Q: The target is a DUF4136 domain-containing protein from a Verrucomicrobiota bacterium.

Target sequence: MKRALVRVVILAIVYAETHLAFAADKLDLSTIITKSDAEAILGERVNDPKVSNKRDADGYDSSFQYYTEKMDKSLLFDVSHFAPEKMTAKQRFSVLGSAENKLEPIQGIGEKAAFIERGSGSDITHTTILYVLKGNAIVTVGMAGITDPNAALEQEKTIASKILARL

Starting minibinder: MDEEIREEAKEQFLRELEFFERNEDRLEDDDEEVADGINYSFLEDLYDFIDFARSNGIVDEEENRKFLRIIFRFLFFLR

Here is the predicted structure of the unmutated complex.
């Protein structure tokens, strides 16, 4: 009994230390915005997400994209972590805009945030994207097939805030 | 619709779908060689063409859904 209890305590300590290390180095977006959440946000049933998790010398990227079953709307959320010796998140953020893509600065979220709206009306290509800089990461949240860009921005800020709380 | 126009539209649809299917991962990786020349206006025109092809029965629903999924990905990865 005493030997079994000691083994259980040692295992729990190792498990806790391992989980703390993984929590510091890894983010699991699937626990932040679920399929049910995406359905509530988009107002329709969605397919299973397209998931991309990539790690290389430049950093780590995690991306989830939901599509409505009708294929008339989509939701993307993404976190890019940058290897600081290659390119900083701040450097990447500074080149997001162009003369043809007017960035709108957004206050009150992250260290810096920018918003892009492309298209208008009810076209499925009507798209909004929020970029948020925090530390050496960029959070990207986008919606397509939107009709109200202000409502879309508020939902994007809510999603981004949830992701930022876990960084 | 003129049979020649219908044939050309189907050939163009399949050619464009093949191009985007081949290069989907490269665009996701922010590959500038693939992304060059793909802008929002191009994606609007491409969507109009896809919708035209679907509306005229040139392609089936499965081919149409494949292309739409790809368009939604490209909308978020434009430069």
């Amino acid at each position: 009994m005493k030997r079994a209890l000691v083994r259980v305590v040692i295992l729990a300590i190792v498990y806790a230390e391992t989980h703390l290390a993984f929590a510091a180095d890894k983010l699991d977006l699937s626990t932040i915005i679920t399929k049910s959440d995406a359905e509530a946000i988009l107002g329709e049933r969605v397919n299973d997400p397209k998931v991309s998790n990539k790690r290389d010398a430049d950093g780590y990227d995690s991306s989830f994209q939901y599509y409505t079953e009708k294929m008339d709307k989509s939701l993307l959320f993404d976190v890019s972590h940058f290897a600081p010796e290659k390119m900083t998140a701040k450097q990447r953020f500074s080149v997001l805009g162009s003369a043809e893509n007017k960035l709108e600065p957004i206050q009150g979220i992250g260290e810096k945030a920018a918003f892009i709206e492309r298209g208008s009306g009810s076209d499925i290509t009507h798209t909004t994207i929020l970029y948020v800089l925090k530390g050496n990461a960029i959070v990207t949240v986008g919606m397509a097939g939107i009709t109200d860009p202000n409502a879309a921005l508020e939902q994007e800020k809510t999603i981004a805030s949830k992701i930022l709380a876990r960084l | 619709m003129d049979e020649e126009i219908r044939e050309e539209a189907k050939e163009q649809f399949l050619r464009e779908l093949e191009f985007f299917e081949r290069n989907e991962d490269r665009l996701e990786d922010d590959d500038e060689e693939v992304a060059d020349g793909i802008n929002y206006s191009f994606l609007e025109d491409l969507y109009d063409f896809i919708d035209f092809a679907r509306s005229n029965g040139i392609v089936d629903e499965e081919e149409n859904r494949k292309f739409l999924r790809i368009i939604f990905r490209f909308l978020f990865f434009l430069r």

A: All structures and binding outcomes here are computed predictions, not measurements.

Q: Does swapping the binder's Phe76 to Leu and Arg79 to Gln leave affinity intact?

A: No, predicted affinity drops sharply, and no reliable pose emerges. Phe76 lies against a largely nonpolar patch on the target's strands, including Leu76, Ile129, Gly142 and Ala144, while Arg79 only grazes the target. Losing the ring is the likelier cause, though neither swap is isolated.

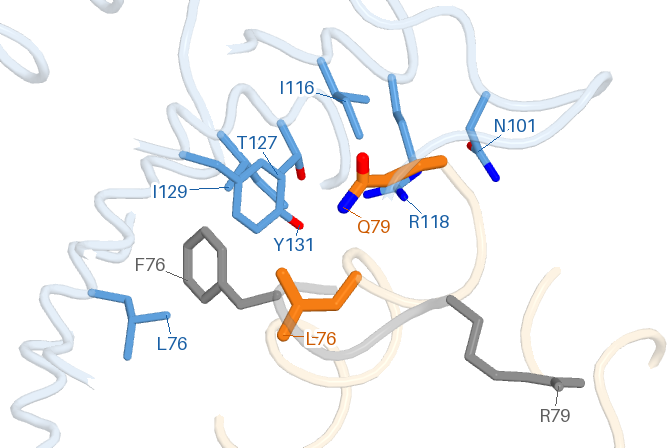
Phe76 to Leu and Arg79 to Gln overlaid on the starting pose, with old side chains gray, new ones orange and target residues, including Leu76, Asn101 and Ile129, blue. The close-ups each come from a single predicted structure, whose polar contacts are dashed; only those that persist from model to model count as bonds in the text.

Q: Is the effect of Arg69 to Phe and Leu75 to Gln positive, negative or null?

A: Strongly negative, as modelled. The starting design remains the template, and there Arg69 rests against target Tyr67 and Met71, and Leu75 against target Thr125. The variant cannot be placed with confidence, so what disrupts it is unclear.

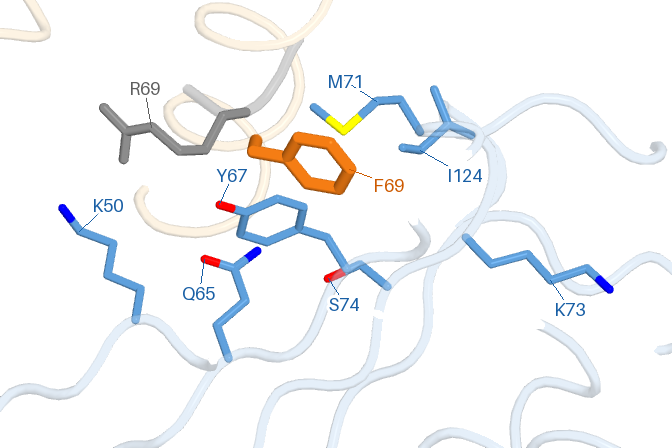
Arg69 to Phe, with target Gln65, Tyr67 and Met71.

Q: Would Phe76 to Leu with Phe77 to Arg be worth keeping?

A: No, predicted binding declines steeply, leaving no dependable pose. Both original rings touch target Leu76. Leucine at binder position 76 again accompanies a large loss, perhaps because it covers less of the patch.

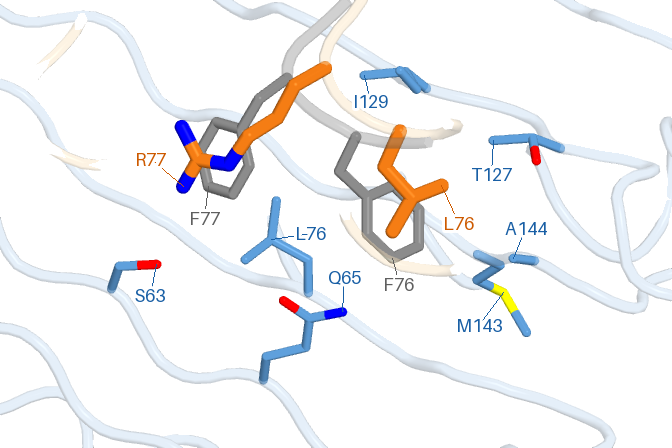
Phe76 to Leu and Phe77 to Arg on the template's pose, with target Gln65, Leu76 and Ile129.

Q: How would Phe76 to His and Leu78 to Asn change engagement with the target?

A: They greatly weaken modelled engagement, and the binder's placement becomes uncertain. Histidine offers the nonpolar patch a smaller, more polar ring, while asparagine replaces a leucine that leans on target Arg118. Lost hydrophobic contact is a plausible cause.

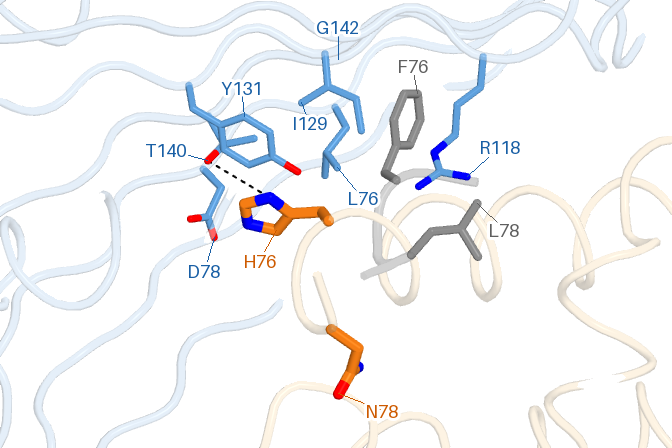
Phe76 to His and Leu78 to Asn, with target Leu76, Arg118 and Ile129.

Q: Describe the change in predicted affinity from Glu28 to Asp, Leu68 to Lys and Arg79 to Gln.

A: It falls. The shorter Asp28 loses the hydrogen bond to target Ser52, Lys68 still meets target Met71, and position 79 stays peripheral. The binder also shifts, and its Tyr40 loses its hydrogen bonds to target Thr125, which may outweigh new contacts made by the binder's tail.

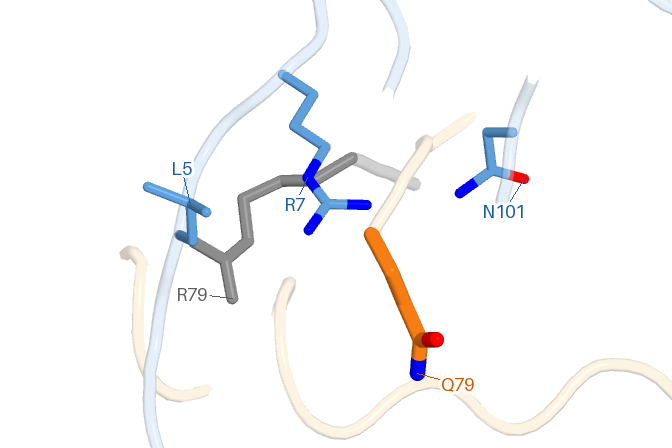
Arg79 to Gln, with target Leu5, Arg7 and Asn101.

Q: Would Tyr40 to Arg and Phe72 to Ala compromise the binder's hold?

A: Yes, severely, according to the prediction. In a shifted pose, Arg40 still hydrogen-bonds to the target, but no longer lies against its Gly119 and Thr125. Ala72 keeps target Tyr67 and Ile124 within reach while losing the stretch from Met71 to Ser74. Either missing ring could matter.

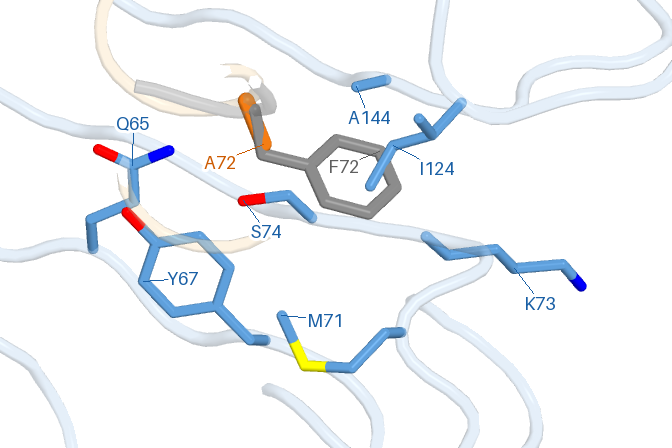
Phe72 to Ala, with target Tyr67, Met71 and Ile124.

Q: Do Leu68 to Phe, Leu75 to Gly and Phe76 to Tyr leave affinity intact?

A: No, computed affinity drops heavily, without a trustworthy pose. Glycine removes the side chain touching target Thr125 and may loosen the helix. Tyrosine brings a hydroxyl to the nonpolar patch, and Phe68 adds bulk where leucine meets target Met71. Their effects cannot be separated.

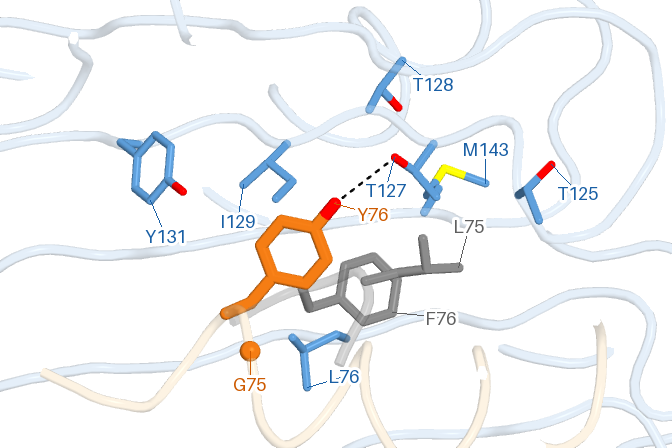
Phe76 to Tyr and Leu75 to Gly, with target Leu76, Thr125 and Ile129.

Q: Are Asp29 to Gln, Phe72 to His and Leu78 to His together positive, negative or null?

A: Very negative in the prediction, which settles on no convincing complex. Glutamine cannot preserve Asp29's salt bridge to target Lys54, and the histidines replace hydrophobic side chains beside target Tyr67 and Arg118. Any of these could contribute.

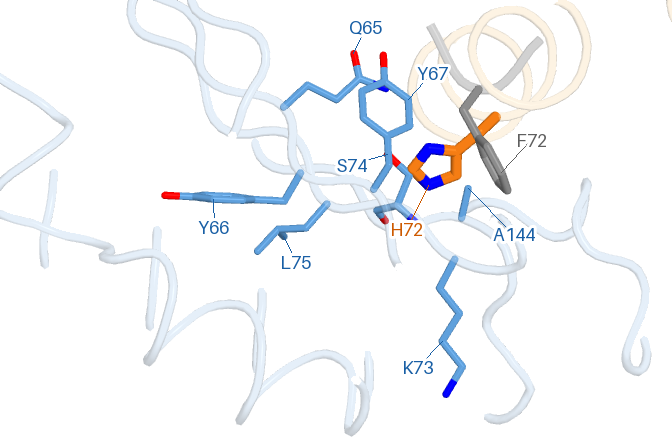
Phe72 to His on the template's pose, with target Gln65, Tyr67 and Ser74.

Q: Would Glu24 to Arg and Arg73 to Phe be worth adopting?

A: No, expected binding declines greatly. Arg73 sits near the like-charged target Lys50, but also rests against it and hydrogen-bonds to target Gln65. Neither new residue makes lasting contact, and the pose moves. Since Glu24 only skims the target, losing Arg73's contacts seems the likelier cause.

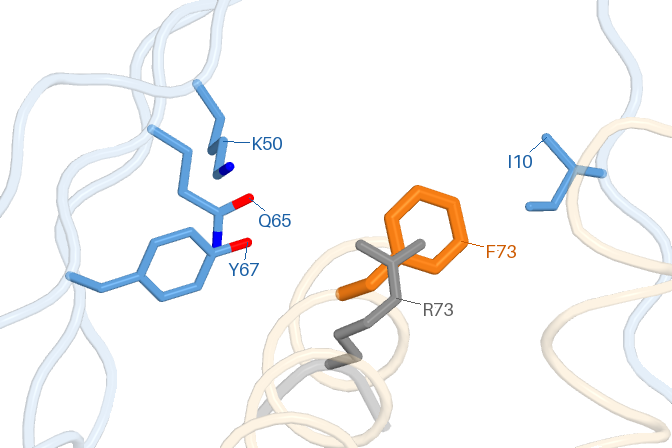
Arg73 to Phe, with target Lys50, Gln65 and Tyr67.

Q: How would Ile50 to Val, Arg65 to Lys and Phe72 to Leu change engagement?

A: They strengthen predicted engagement, and this variant becomes the template. Leu72 keeps most of the ring's partners, including target Tyr67, Met71 and Ile124, so aromaticity appears unnecessary here. Lys65 retains the hydrogen bond to target Glu69's backbone and adds contact with target Lys70, while Val50 stays off the interface. Elsewhere, binder Ile71 reaches target Ile124, and binder Glu44 no longer crowds the like-charged target Asp123. No single swap can take the credit.

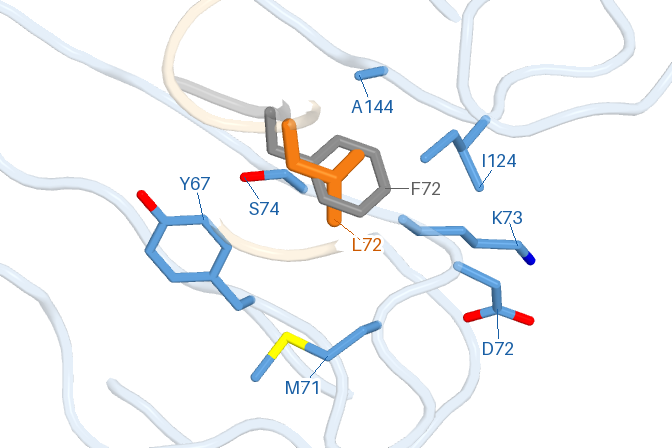
Phe72 to Leu, with target Tyr67, Met71 and Ile124.

Q: What happens to predicted affinity with Phe77 to Arg and Arg79 to Gln?

A: It rises, and both swaps join the template. Phe77 only brushes target Gln65, whereas Arg77 hydrogen-bonds through its backbone to target Arg118, as binder Leu75 now does. Gln79 gives up a backbone bond to target Asn101. The gain may reflect a better-seated tail more than arginine's charge. Both swaps also occur in earlier losing variants, so accompanying changes seem to matter.

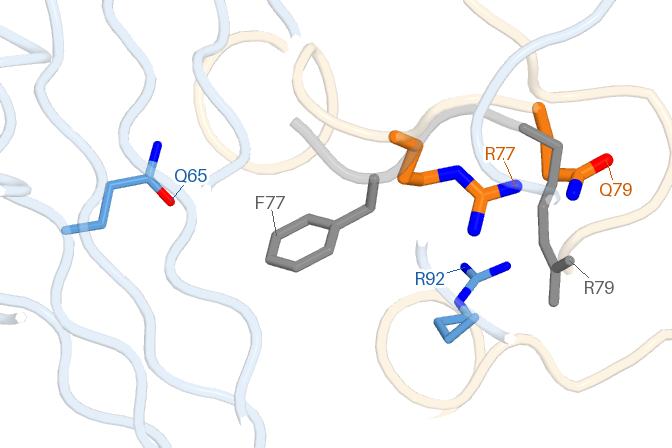
Phe77 to Arg and Arg79 to Gln, with target Gln65 and Arg92.

Q: Would Tyr47 to Lys and Leu72 to Met compromise the hold?

A: Yes, the modelled hold loosens. Lys47 forms a salt bridge with target Asp123 and still touches target Ile124 and Thr125. Met72 keeps leucine's partners and adds target Ala144. Despite some packing lost nearby, the contacts do not readily explain the decline.

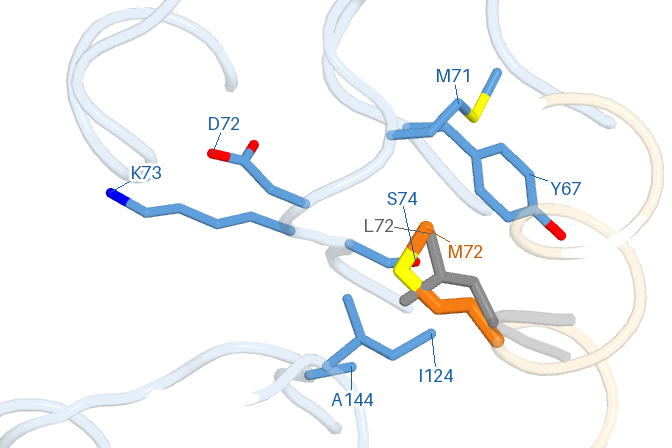
Leu72 to Met, with target Tyr67, Ile124 and Ala144.

Q: Does affinity survive Tyr40 to Trp, Tyr47 to Phe and Leu75 to Phe?

A: No, predicted affinity plunges, and no credible pose remains. All three original residues touch target Thr125, and Tyr40 hydrogen-bonds to the target backbone at Arg118, Gly119 and Thr125. Removing hydroxyls while adding bulk may spoil that fit.

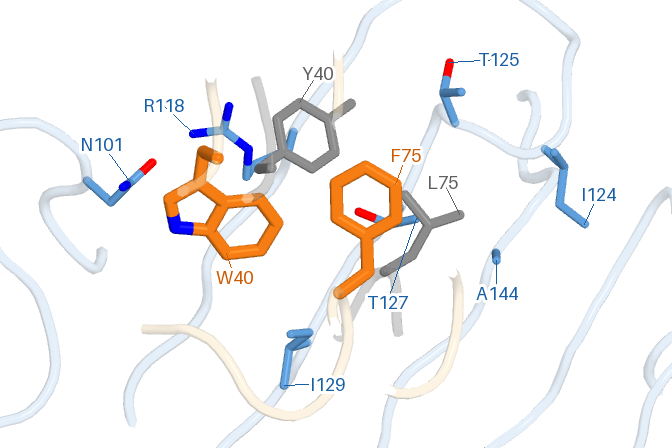
Tyr40 to Trp and Leu75 to Phe, with target Arg118, Ile124 and Thr125.

Q: Is the effect of Ile71 to Ala and Arg73 to Trp positive, negative or null?

A: Strongly negative, as computed, with the pose unresolved. Ile71 meets target Ile124, and Arg73 meets target Tyr67. Alanine may be too short for the first contact, and tryptophan poorly shaped for the second.

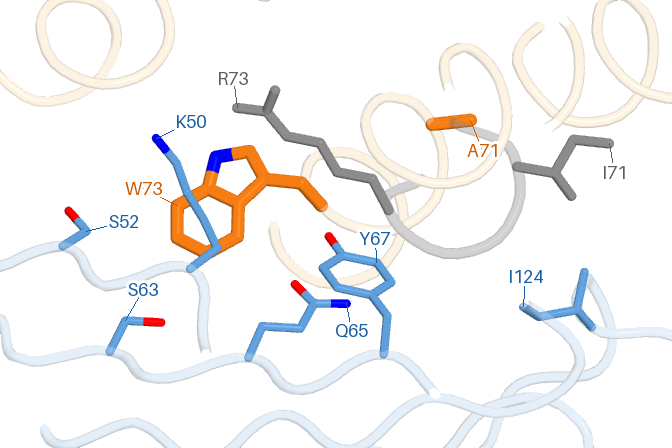
Arg73 to Trp and Ile71 to Ala, with target Lys50, Tyr67 and Ile124.

Q: Would Leu68 to Lys, Leu72 to Met and Arg73 to Trp be worth keeping?

A: No, predicted binding declines. Lys68 and Met72 keep the old contacts and add target Ile124 and Ala144, respectively, but Trp73 only grazes target Tyr67. Binder Tyr40 and Leu75 also lose hydrogen bonds to target Arg118, which may outweigh the additions.

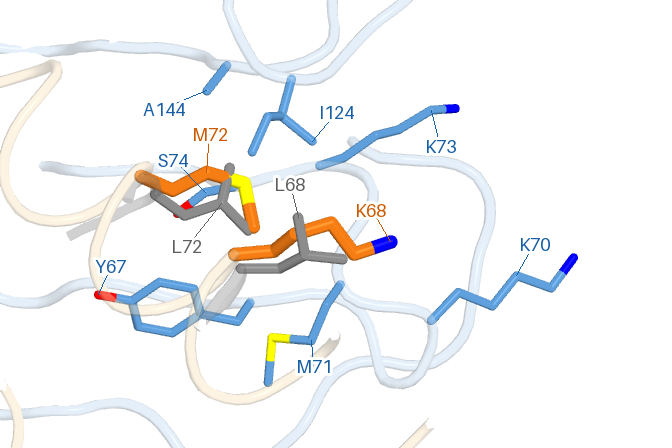
Leu72 to Met and Leu68 to Lys, with target Met71, Ile124 and Ala144.

Q: Which design is best overall?

A: The template carrying Ile50 to Val, Arg65 to Lys, Phe72 to Leu, Phe77 to Arg and Arg79 to Gln. It is predicted to bind far better than the start, with a confidently modelled interface.

Final sequence: MDEEIREEAKEQFLRELEFFERNEDRLEDDDEEVADGINYSFLEDLYDFVDFARSNGIVDEEENKKFLRIILRFLFRLQ

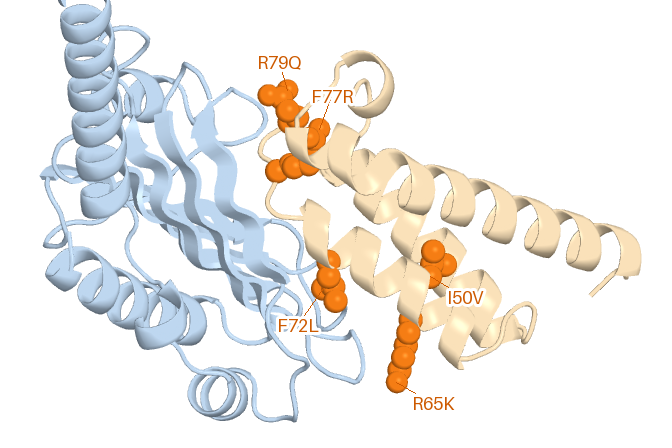
The final complex, with the target pale blue, the binder pale orange and side chains that differ from the start as orange spheres.

Q: What does this target want from a binder?

A: The predictions favor a hydrophobic center: Phe76 on the target's Leu76, Ile129 and Ala144, Leu72 beside its Tyr67 and Met71, and Ile71 and Leu75 against its Ile124. They also favor tyrosines at binder positions 40 and 47 along the target loop bearing Thr125, with Tyr40 bonding to the backbone.

Around that center, the preferred design has acidic Glu28 and Asp29 facing target Lys54, Lys65 bonding to target Glu69's backbone, Arg69 and Arg73 against target Tyr67, and a tail whose backbone engages target Arg118.

The predictions discourage replacing the binder's Phe76, Leu75, Arg73 or either of those tyrosines, making Leu78 polar, or putting alanine, histidine or methionine at position 72. Each caution rests on combined swaps, and extra contacts alone do not assure better predicted binding.